# Tuning a minibinder against a DUF4364 protein

Picture a tyrosine on a helix, with a phenylalanine beside it and an arginine one turn further along. It marks our site on a DUF4364 domain-containing protein from Acetoanaerobium, and facing it is a 68-residue helical minibinder.

Here is the target, which may be one domain of the protein: MFEKSSEELALNKLYILYILNKMQLPLTNGQITNIFIENDLLDYFSLQEYLYQLKEAELVNLTNKNNLDYYSISEKGKIALNYFTNRIDSDKKESLDIFVHKNKENIIRDREVKAEFKKLADGQFDVKLEIIDNNRPYISISLNVPTNKTANIIAENWKNNASNLYSSIIETLIKKP

And here is our starting binder: DPDYRERVLELLIEFMERMQSGDDGVSAEEQELIFEAFILYLNLDDPQGEQKVIRIINRIERIRRRRQ

Computed backbone of the complex, before any changes:
């Protein structure tokens, strides 16, 4: 193992921020570790050191839910990533995107995705969509739609694509008008 | 007595706002200096971090005076 320059260490931390930003779901240490170790991105010790430093620098939030620590990018982390994103080679971004797509499906499979609907007295339908982790919803949506067909399409699409839909909703809501 | 981390964050936010405004972009020299400040910000254990950040701020101010 070779010692890395201060610039290479900073780039490795930017890779962590990049992955956290693209995932758009809070991740446990184990989930982050799987992404980085299985893809030979960082060794375990370096990853833990960088996560600690990112948290102490307030670029990453650490939230405890049901005795599990979850990592997410902070608003300060998004500012830093946006400013320095051009320091990440396009080939590297492409590689990181592949790892995000590969692992996002697995992480959603480990979480409970709920989609259900029922007919209301007025003939319309109430559709409820959720992603739940450790008995806590990350997102809960209620929709009123006019037909059984529309309700079923929405529920089925949620079950099959919840992580991407969640990401699209969040991206849309955080954009300034 | 502000933390040098806070000073670096203020610099990053200021430069981000200038680049987004589009009229008074940040020079290539300034971009390299702010990246150096970011590297210092990420190295929380640098005992000379505050001195290095102050030098970077002073260098940036000199660049800005030349552009006026």

Every structure and every effect on binding comes from computation, with no experiment behind it. We compare each design with the parent, meaning the best binder so far.

## 1. Leu42Ser

We begin on the binder's second helix, where Leu42 rests against the target's Ala10 and Lys13 and makes a backbone hydrogen bond to that lysine. Leu42Ser is predicted to be affinity-neutral, so we keep the parent. Serine gives up the packing but holds the hydrogen bond. New contacts elsewhere, including binder Phe38 against target Ala10, may compensate.

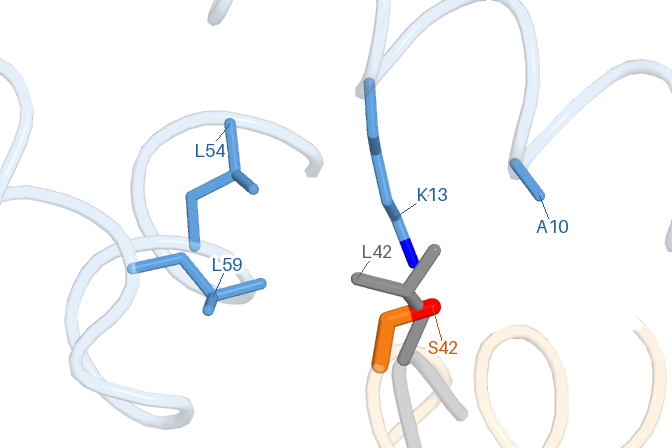
Leu42Ser near target Ala10 and Lys13, with the old side chain gray, the new one orange and target residues blue. Here and below, any dashes link polar atoms that lie close in one sampled model; the description keeps to bonds found in a majority of the models.

## 2. Phe38Thr

One turn back, binder Phe38 sits among the target's Leu14, Leu59, Ala80 and Phe84. Scored against the target, Phe38Thr gives a predicted loss in affinity. The binder can no longer be placed reliably. Presumably a small, polar threonine leaves this hydrophobic pocket underfilled.

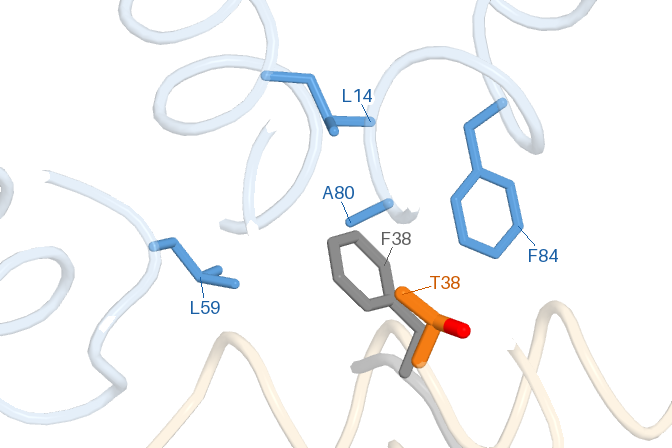
Phe38Thr with target Leu14, Leu59, Ala80 and Phe84.

## 3. Phe38Tyr

Now keep the ring in that pocket and add a hydroxyl. In the model, Phe38Tyr seems to hurt binding, and the placement is again uncertain. A buried hydroxyl needs room and a hydrogen-bonding partner, and it may find neither. Phenylalanine stays.

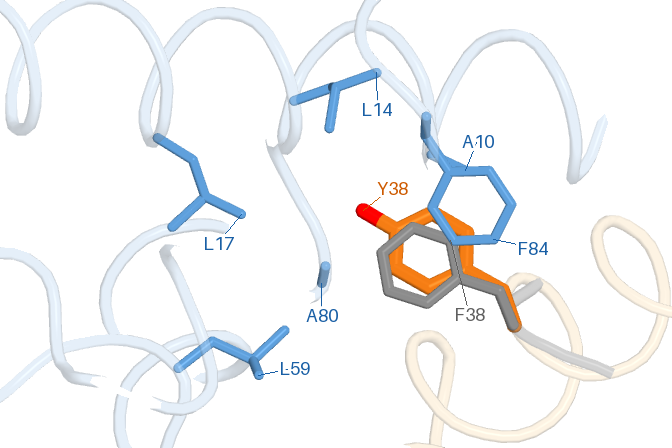
Phe38Tyr with target Leu14, Leu59, Ala80 and Phe84.

## 4. Leu44Ile

In the loop after the second helix, binder Leu44 touches the target's Glu56. Here Leu44Ile raises predicted binding. Isoleucine keeps that contact and adds target Tyr52 and Gln53, while the binder's first helix gains contacts too. Branching nearer the backbone probably suits this surface. We carry it forward.

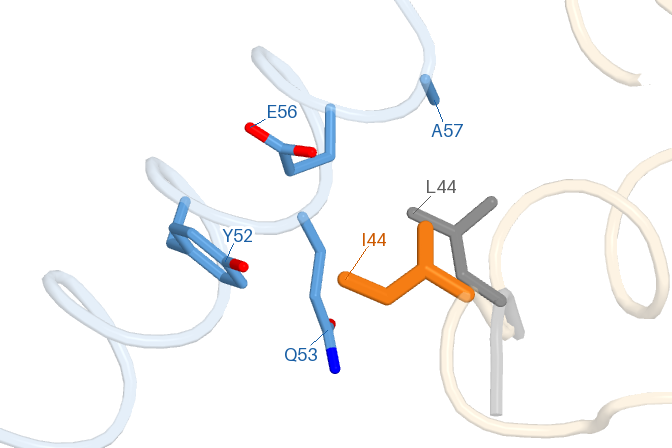
Leu44Ile with target Tyr52, Gln53 and Glu56.

## 5. Glu32Asp

Binder Glu32, on the second helix, forms a salt bridge with the target's Arg87. Taken on its own, Glu32Asp appears to disfavor binding strongly in the prediction. No dependable bound arrangement emerges. The charge is unchanged, so length or helix preference may matter, and we keep glutamate.

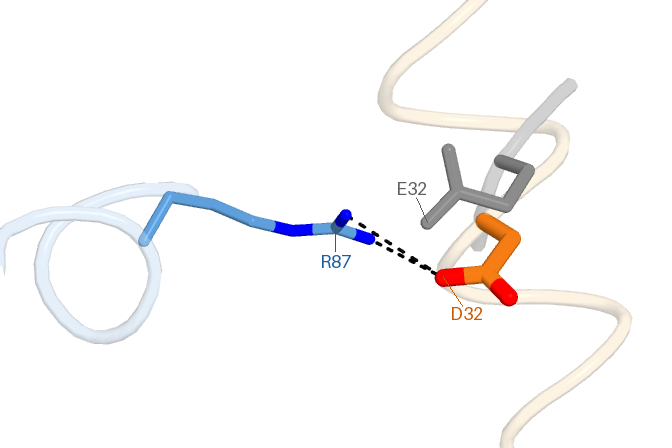
Glu32Asp with target Arg87.

## 6. Phe35Ile

A turn along, binder Phe35 lies against the target's Glu7, Phe84 and Arg87. The computed outcome of Phe35Ile is a large loss of binding, with no trustworthy placement. Isoleucine is hydrophobic, but it likely cannot replace a broad, flat ring. The parent stands.

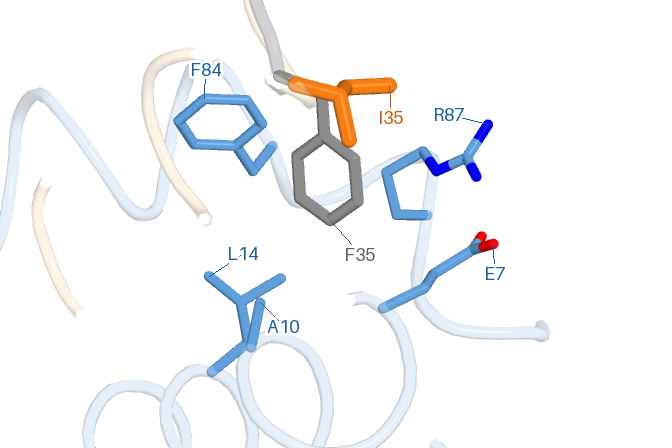
Phe35Ile with target Glu7, Phe84 and Arg87.

## 7. Ile34Phe

Next door, binder Ile34 meets the target's Tyr83 and Phe84. We classify Ile34Phe, by prediction, as affinity-enhancing. Phenylalanine has the same partners, and binder Met16 gains target Ile79. A ring plausibly covers these aromatic neighbors more fully. This becomes the parent.

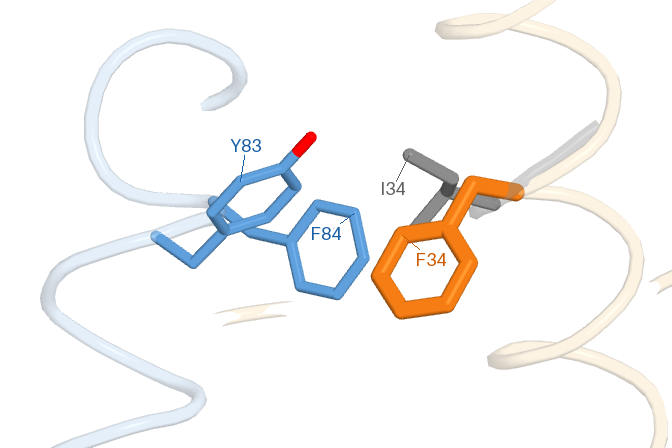
Ile34Phe with target Tyr83 and Phe84.

## 8. Met19Leu

Over on the first helix, binder Met19 also leans on the target's Tyr83. Met19Leu shows a steep loss in modelled affinity. Leucine makes no lasting contact, and binder Met16 slips off target Ile79 and Ala80. Methionine's longer, flexible chain is probably what reaches the tyrosine, so it stays.

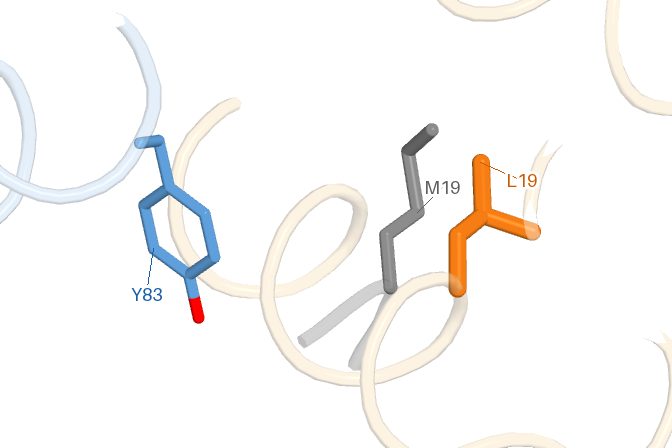
Met19Leu with target Tyr83.

## 9. Glu32Asp

We return to binder Glu32 and its bridge to target Arg87, now with Phe34 in the parent. Glu32Asp seems to hurt predicted binding badly, and is dropped. This time aspartate does form the bridge, but binder Met16 loses target Ile79 and Ala80, and binder Leu9 trades target Glu58 for Leu59. Perhaps the shorter acid pulls the binder out of register.

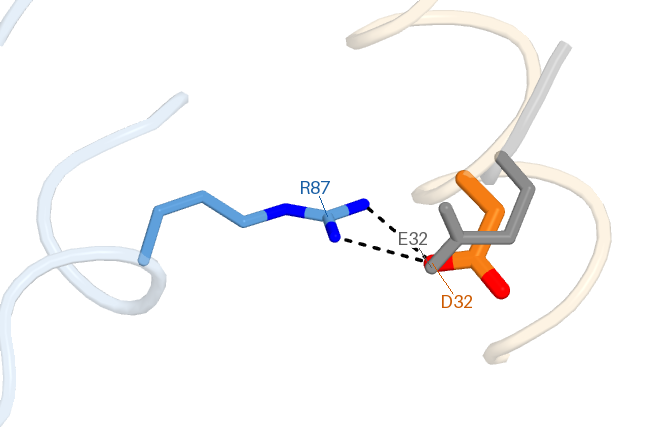
Glu32Asp with target Arg87.

## 10. Phe35Met

Can a flexible chain stand in for binder Phe35 against target Glu7, Phe84 and Arg87? Here Phe35Met sharply lowers computed binding, and we discard it. The model cannot settle on a complex. As with isoleucine, hydrophobicity without a ring looks insufficient.

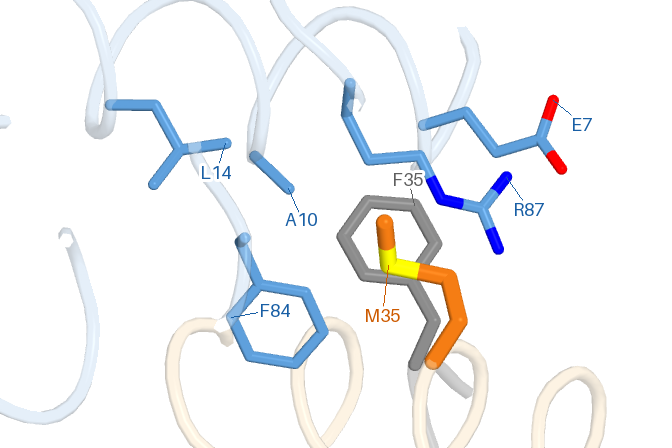
Phe35Met with target Glu7, Phe84 and Arg87.

## 11. Leu9Phe

On the first helix, binder Leu9 fits between the target's Glu58 and Lys76. By itself, Leu9Phe is expected to disfavor binding heavily. The ring retains only Lys76, while binder Met16 loses target Phe84 and binder Glu17 loses target Ile79. The extra bulk may nudge the helix away, so leucine remains.

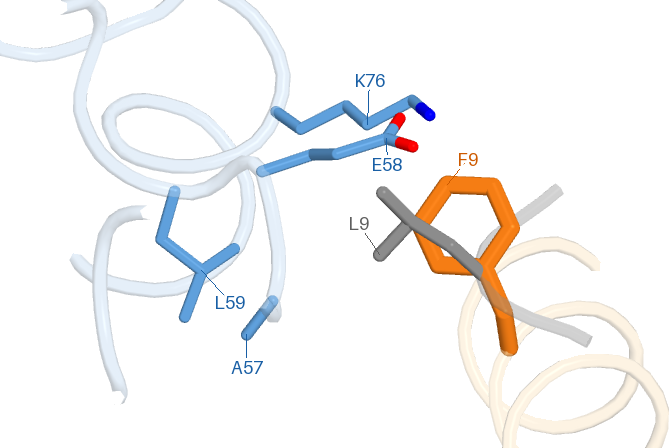
Leu9Phe with target Glu58, Leu59 and Lys76.

## 12. Phe35Glu

Since binder Phe35 touches the target's Arg87, along with Glu7 and Phe84, consider an acid there. The predicted outcome of Phe35Glu is a major loss of binding. Glutamate does bridge to Arg87 and hydrogen-bond to target Tyr83, but binder Gln31 and Glu32 both lose their bonds to the arginine. The new acid seems to displace existing partners while sacrificing the ring. We keep the parent.

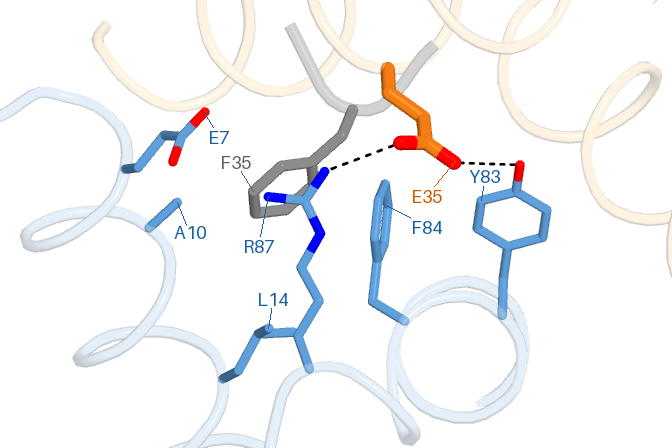
Phe35Glu with target Glu7, Tyr83, Phe84 and Arg87.

## 13. Glu10Asp

Binder Glu10, on the first helix, makes a salt bridge with the target's Lys76. Glu10Asp comes out as affinity-enhancing in the model, and we adopt it. The bridge survives. Binder Glu6 now touches target Glu58 and binder Leu9 adds target Leu59, though binder Glu17 eases off target Ile79. The shorter acid may seat this end of the helix closer. Notice that the same swap has the opposite predicted effect at position 32.

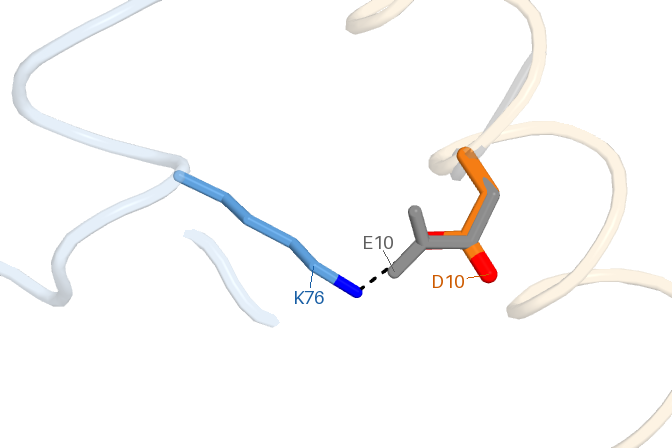
Glu10Asp with target Lys76.

## 14. Leu42Ala

Back to binder Leu42, with its packing against target Ala10 and Lys13 and its backbone hydrogen bond. Scored against the target, Leu42Ala gives a large predicted loss in affinity, and its placement is doubtful. Serine is small too and was tolerated, albeit in an earlier parent, so size alone is no explanation. The contacts leave this unresolved, and leucine stays.

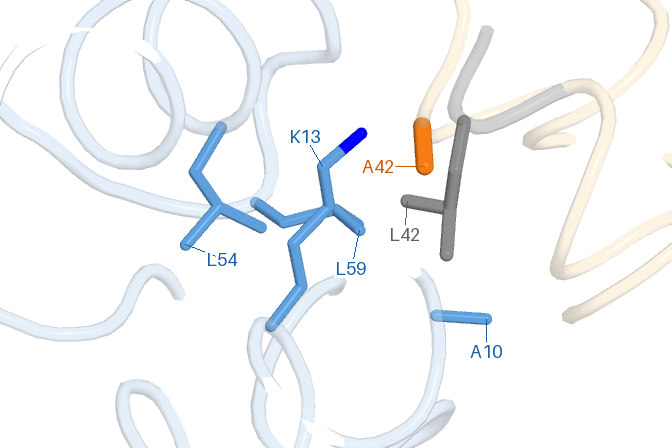
Leu42Ala, overlaid on the earlier design's pose, with target Ala10 and Lys13.

## 15. Leu9Phe

In the current parent, binder Leu9 touches the target's Leu59 as well as Glu58 and Lys76. Leu9Phe seems to do serious harm to modelled binding, and is set aside. Again the ring keeps only Lys76, and binder Arg5 loses a salt bridge to target Glu56. Both parents suggest a niche sized for leucine.

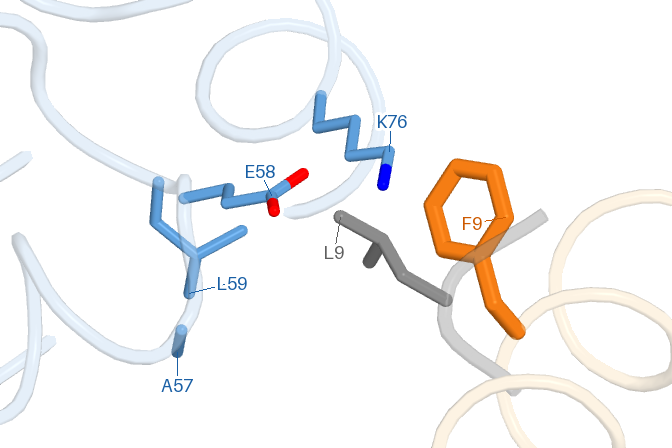
Leu9Phe with target Glu58, Leu59 and Lys76.

## 16. Phe35Trp

Now we enlarge the ring of binder Phe35, which lies against target Glu7, Phe84 and Arg87. Here Phe35Trp raises predicted binding. Tryptophan keeps those partners, extends to target Leu11 and Leu14, and hydrogen-bonds to Glu7. The indole likely supplies the flat face that isoleucine, methionine and glutamate lack, with added reach and a donor. It joins the parent.

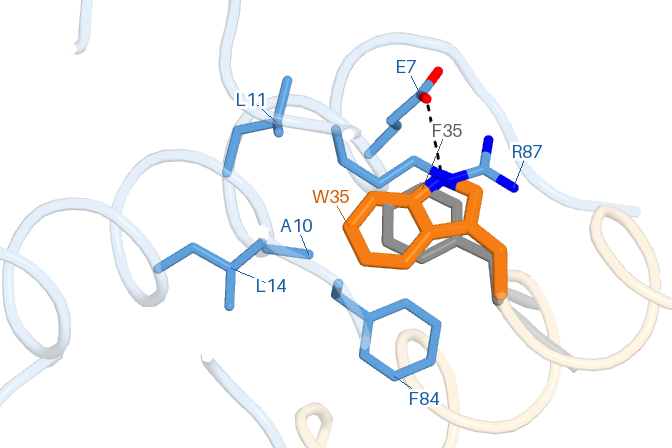
Phe35Trp with target Glu7, Leu11, Leu14, Phe84 and Arg87.

## 17. Gln31Lys

Binder Gln31, on the second helix, hydrogen-bonds through its backbone to the target's Arg87. Taken on its own, Gln31Lys appears binding-neutral in the calculation, so the parent is unchanged. Lysine makes the same bond, which presumably depends little on the side chain.

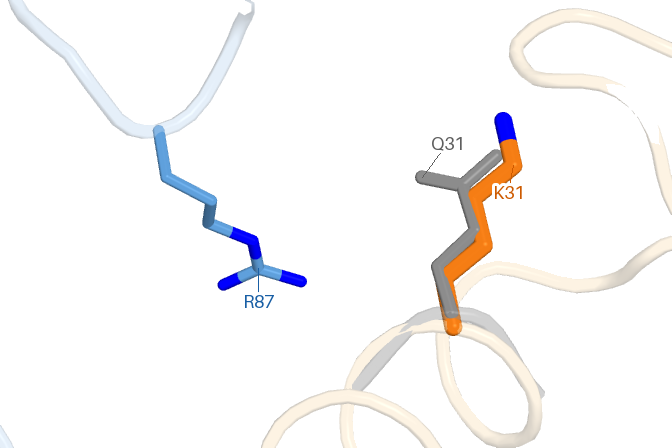
Gln31Lys with target Arg87.

## 18. Glu17Ser

On the first helix, binder Glu17 only grazes the target's Ile79. The computed outcome of Glu17Ser is a loss of binding, so glutamate stays. Serine has no consistent contact, and binder Met16 and Met19 lose target Ile79 and Tyr83, respectively. Serine favors helices less than glutamate, so it may unsettle the stretch that presents both methionines.

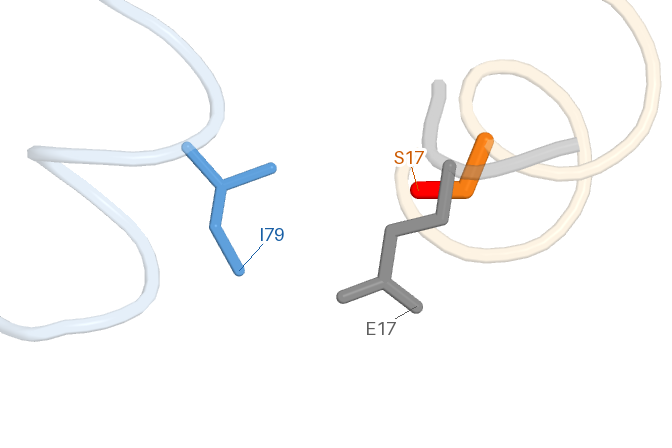
Glu17Ser with target Ile79.

## What this target wants

Our best binder is design 16, carrying Glu10Asp/Ile34Phe/Phe35Trp/Leu44Ile. Its interface is modelled with confidence, and its predicted binding is far better than the starting binder's.

Here is its sequence: DPDYRERVLDLLIEFMERMQSGDDGVSAEEQELFWEAFILYLNIDDPQGEQKVIRIINRIERIRRRRQ

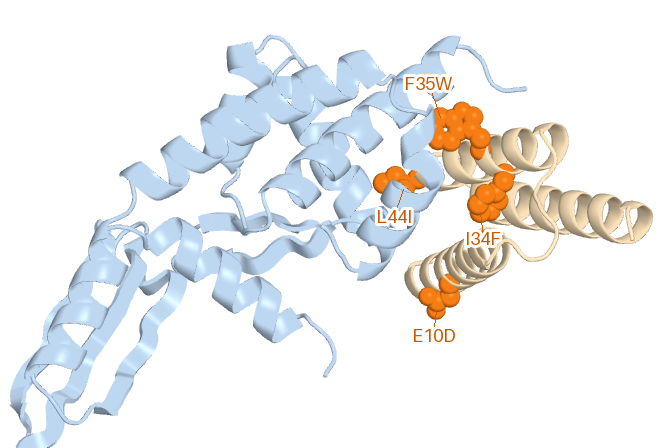
The final complex, with the target pale blue, the binder pale orange and the side chains that differ from the start as orange spheres.

The predictions favor an aromatic core on the binder's second helix: phenylalanine at 34 against target Tyr83 and Phe84, tryptophan at 35 reaching target Glu7, Leu11 and Leu14, and phenylalanine at 38 among target Leu59, Ala80 and Phe84. Around that core, they favor leucine at binder position 9, methionine at 19 and isoleucine at 44. Binder Met16, never mutated, contacts target Ile79, Ala80, Tyr83 and Phe84, and several weaker designs loosen its hold.

The target's positive charges each take an acid of a particular length, binder Asp10 for Lys76 and binder Glu32 for Arg87. Binder position 31 accepts lysine as well as glutamine, while leucine is the cautious choice at 42.

On the binder, the predictions advise against losing the ring at 35, putting a hydroxyl at 38, adding a ring at 9, or shortening the side chains at 17, 19 and 32. They also caution against a new salt bridge that comes at the cost of an aromatic anchor.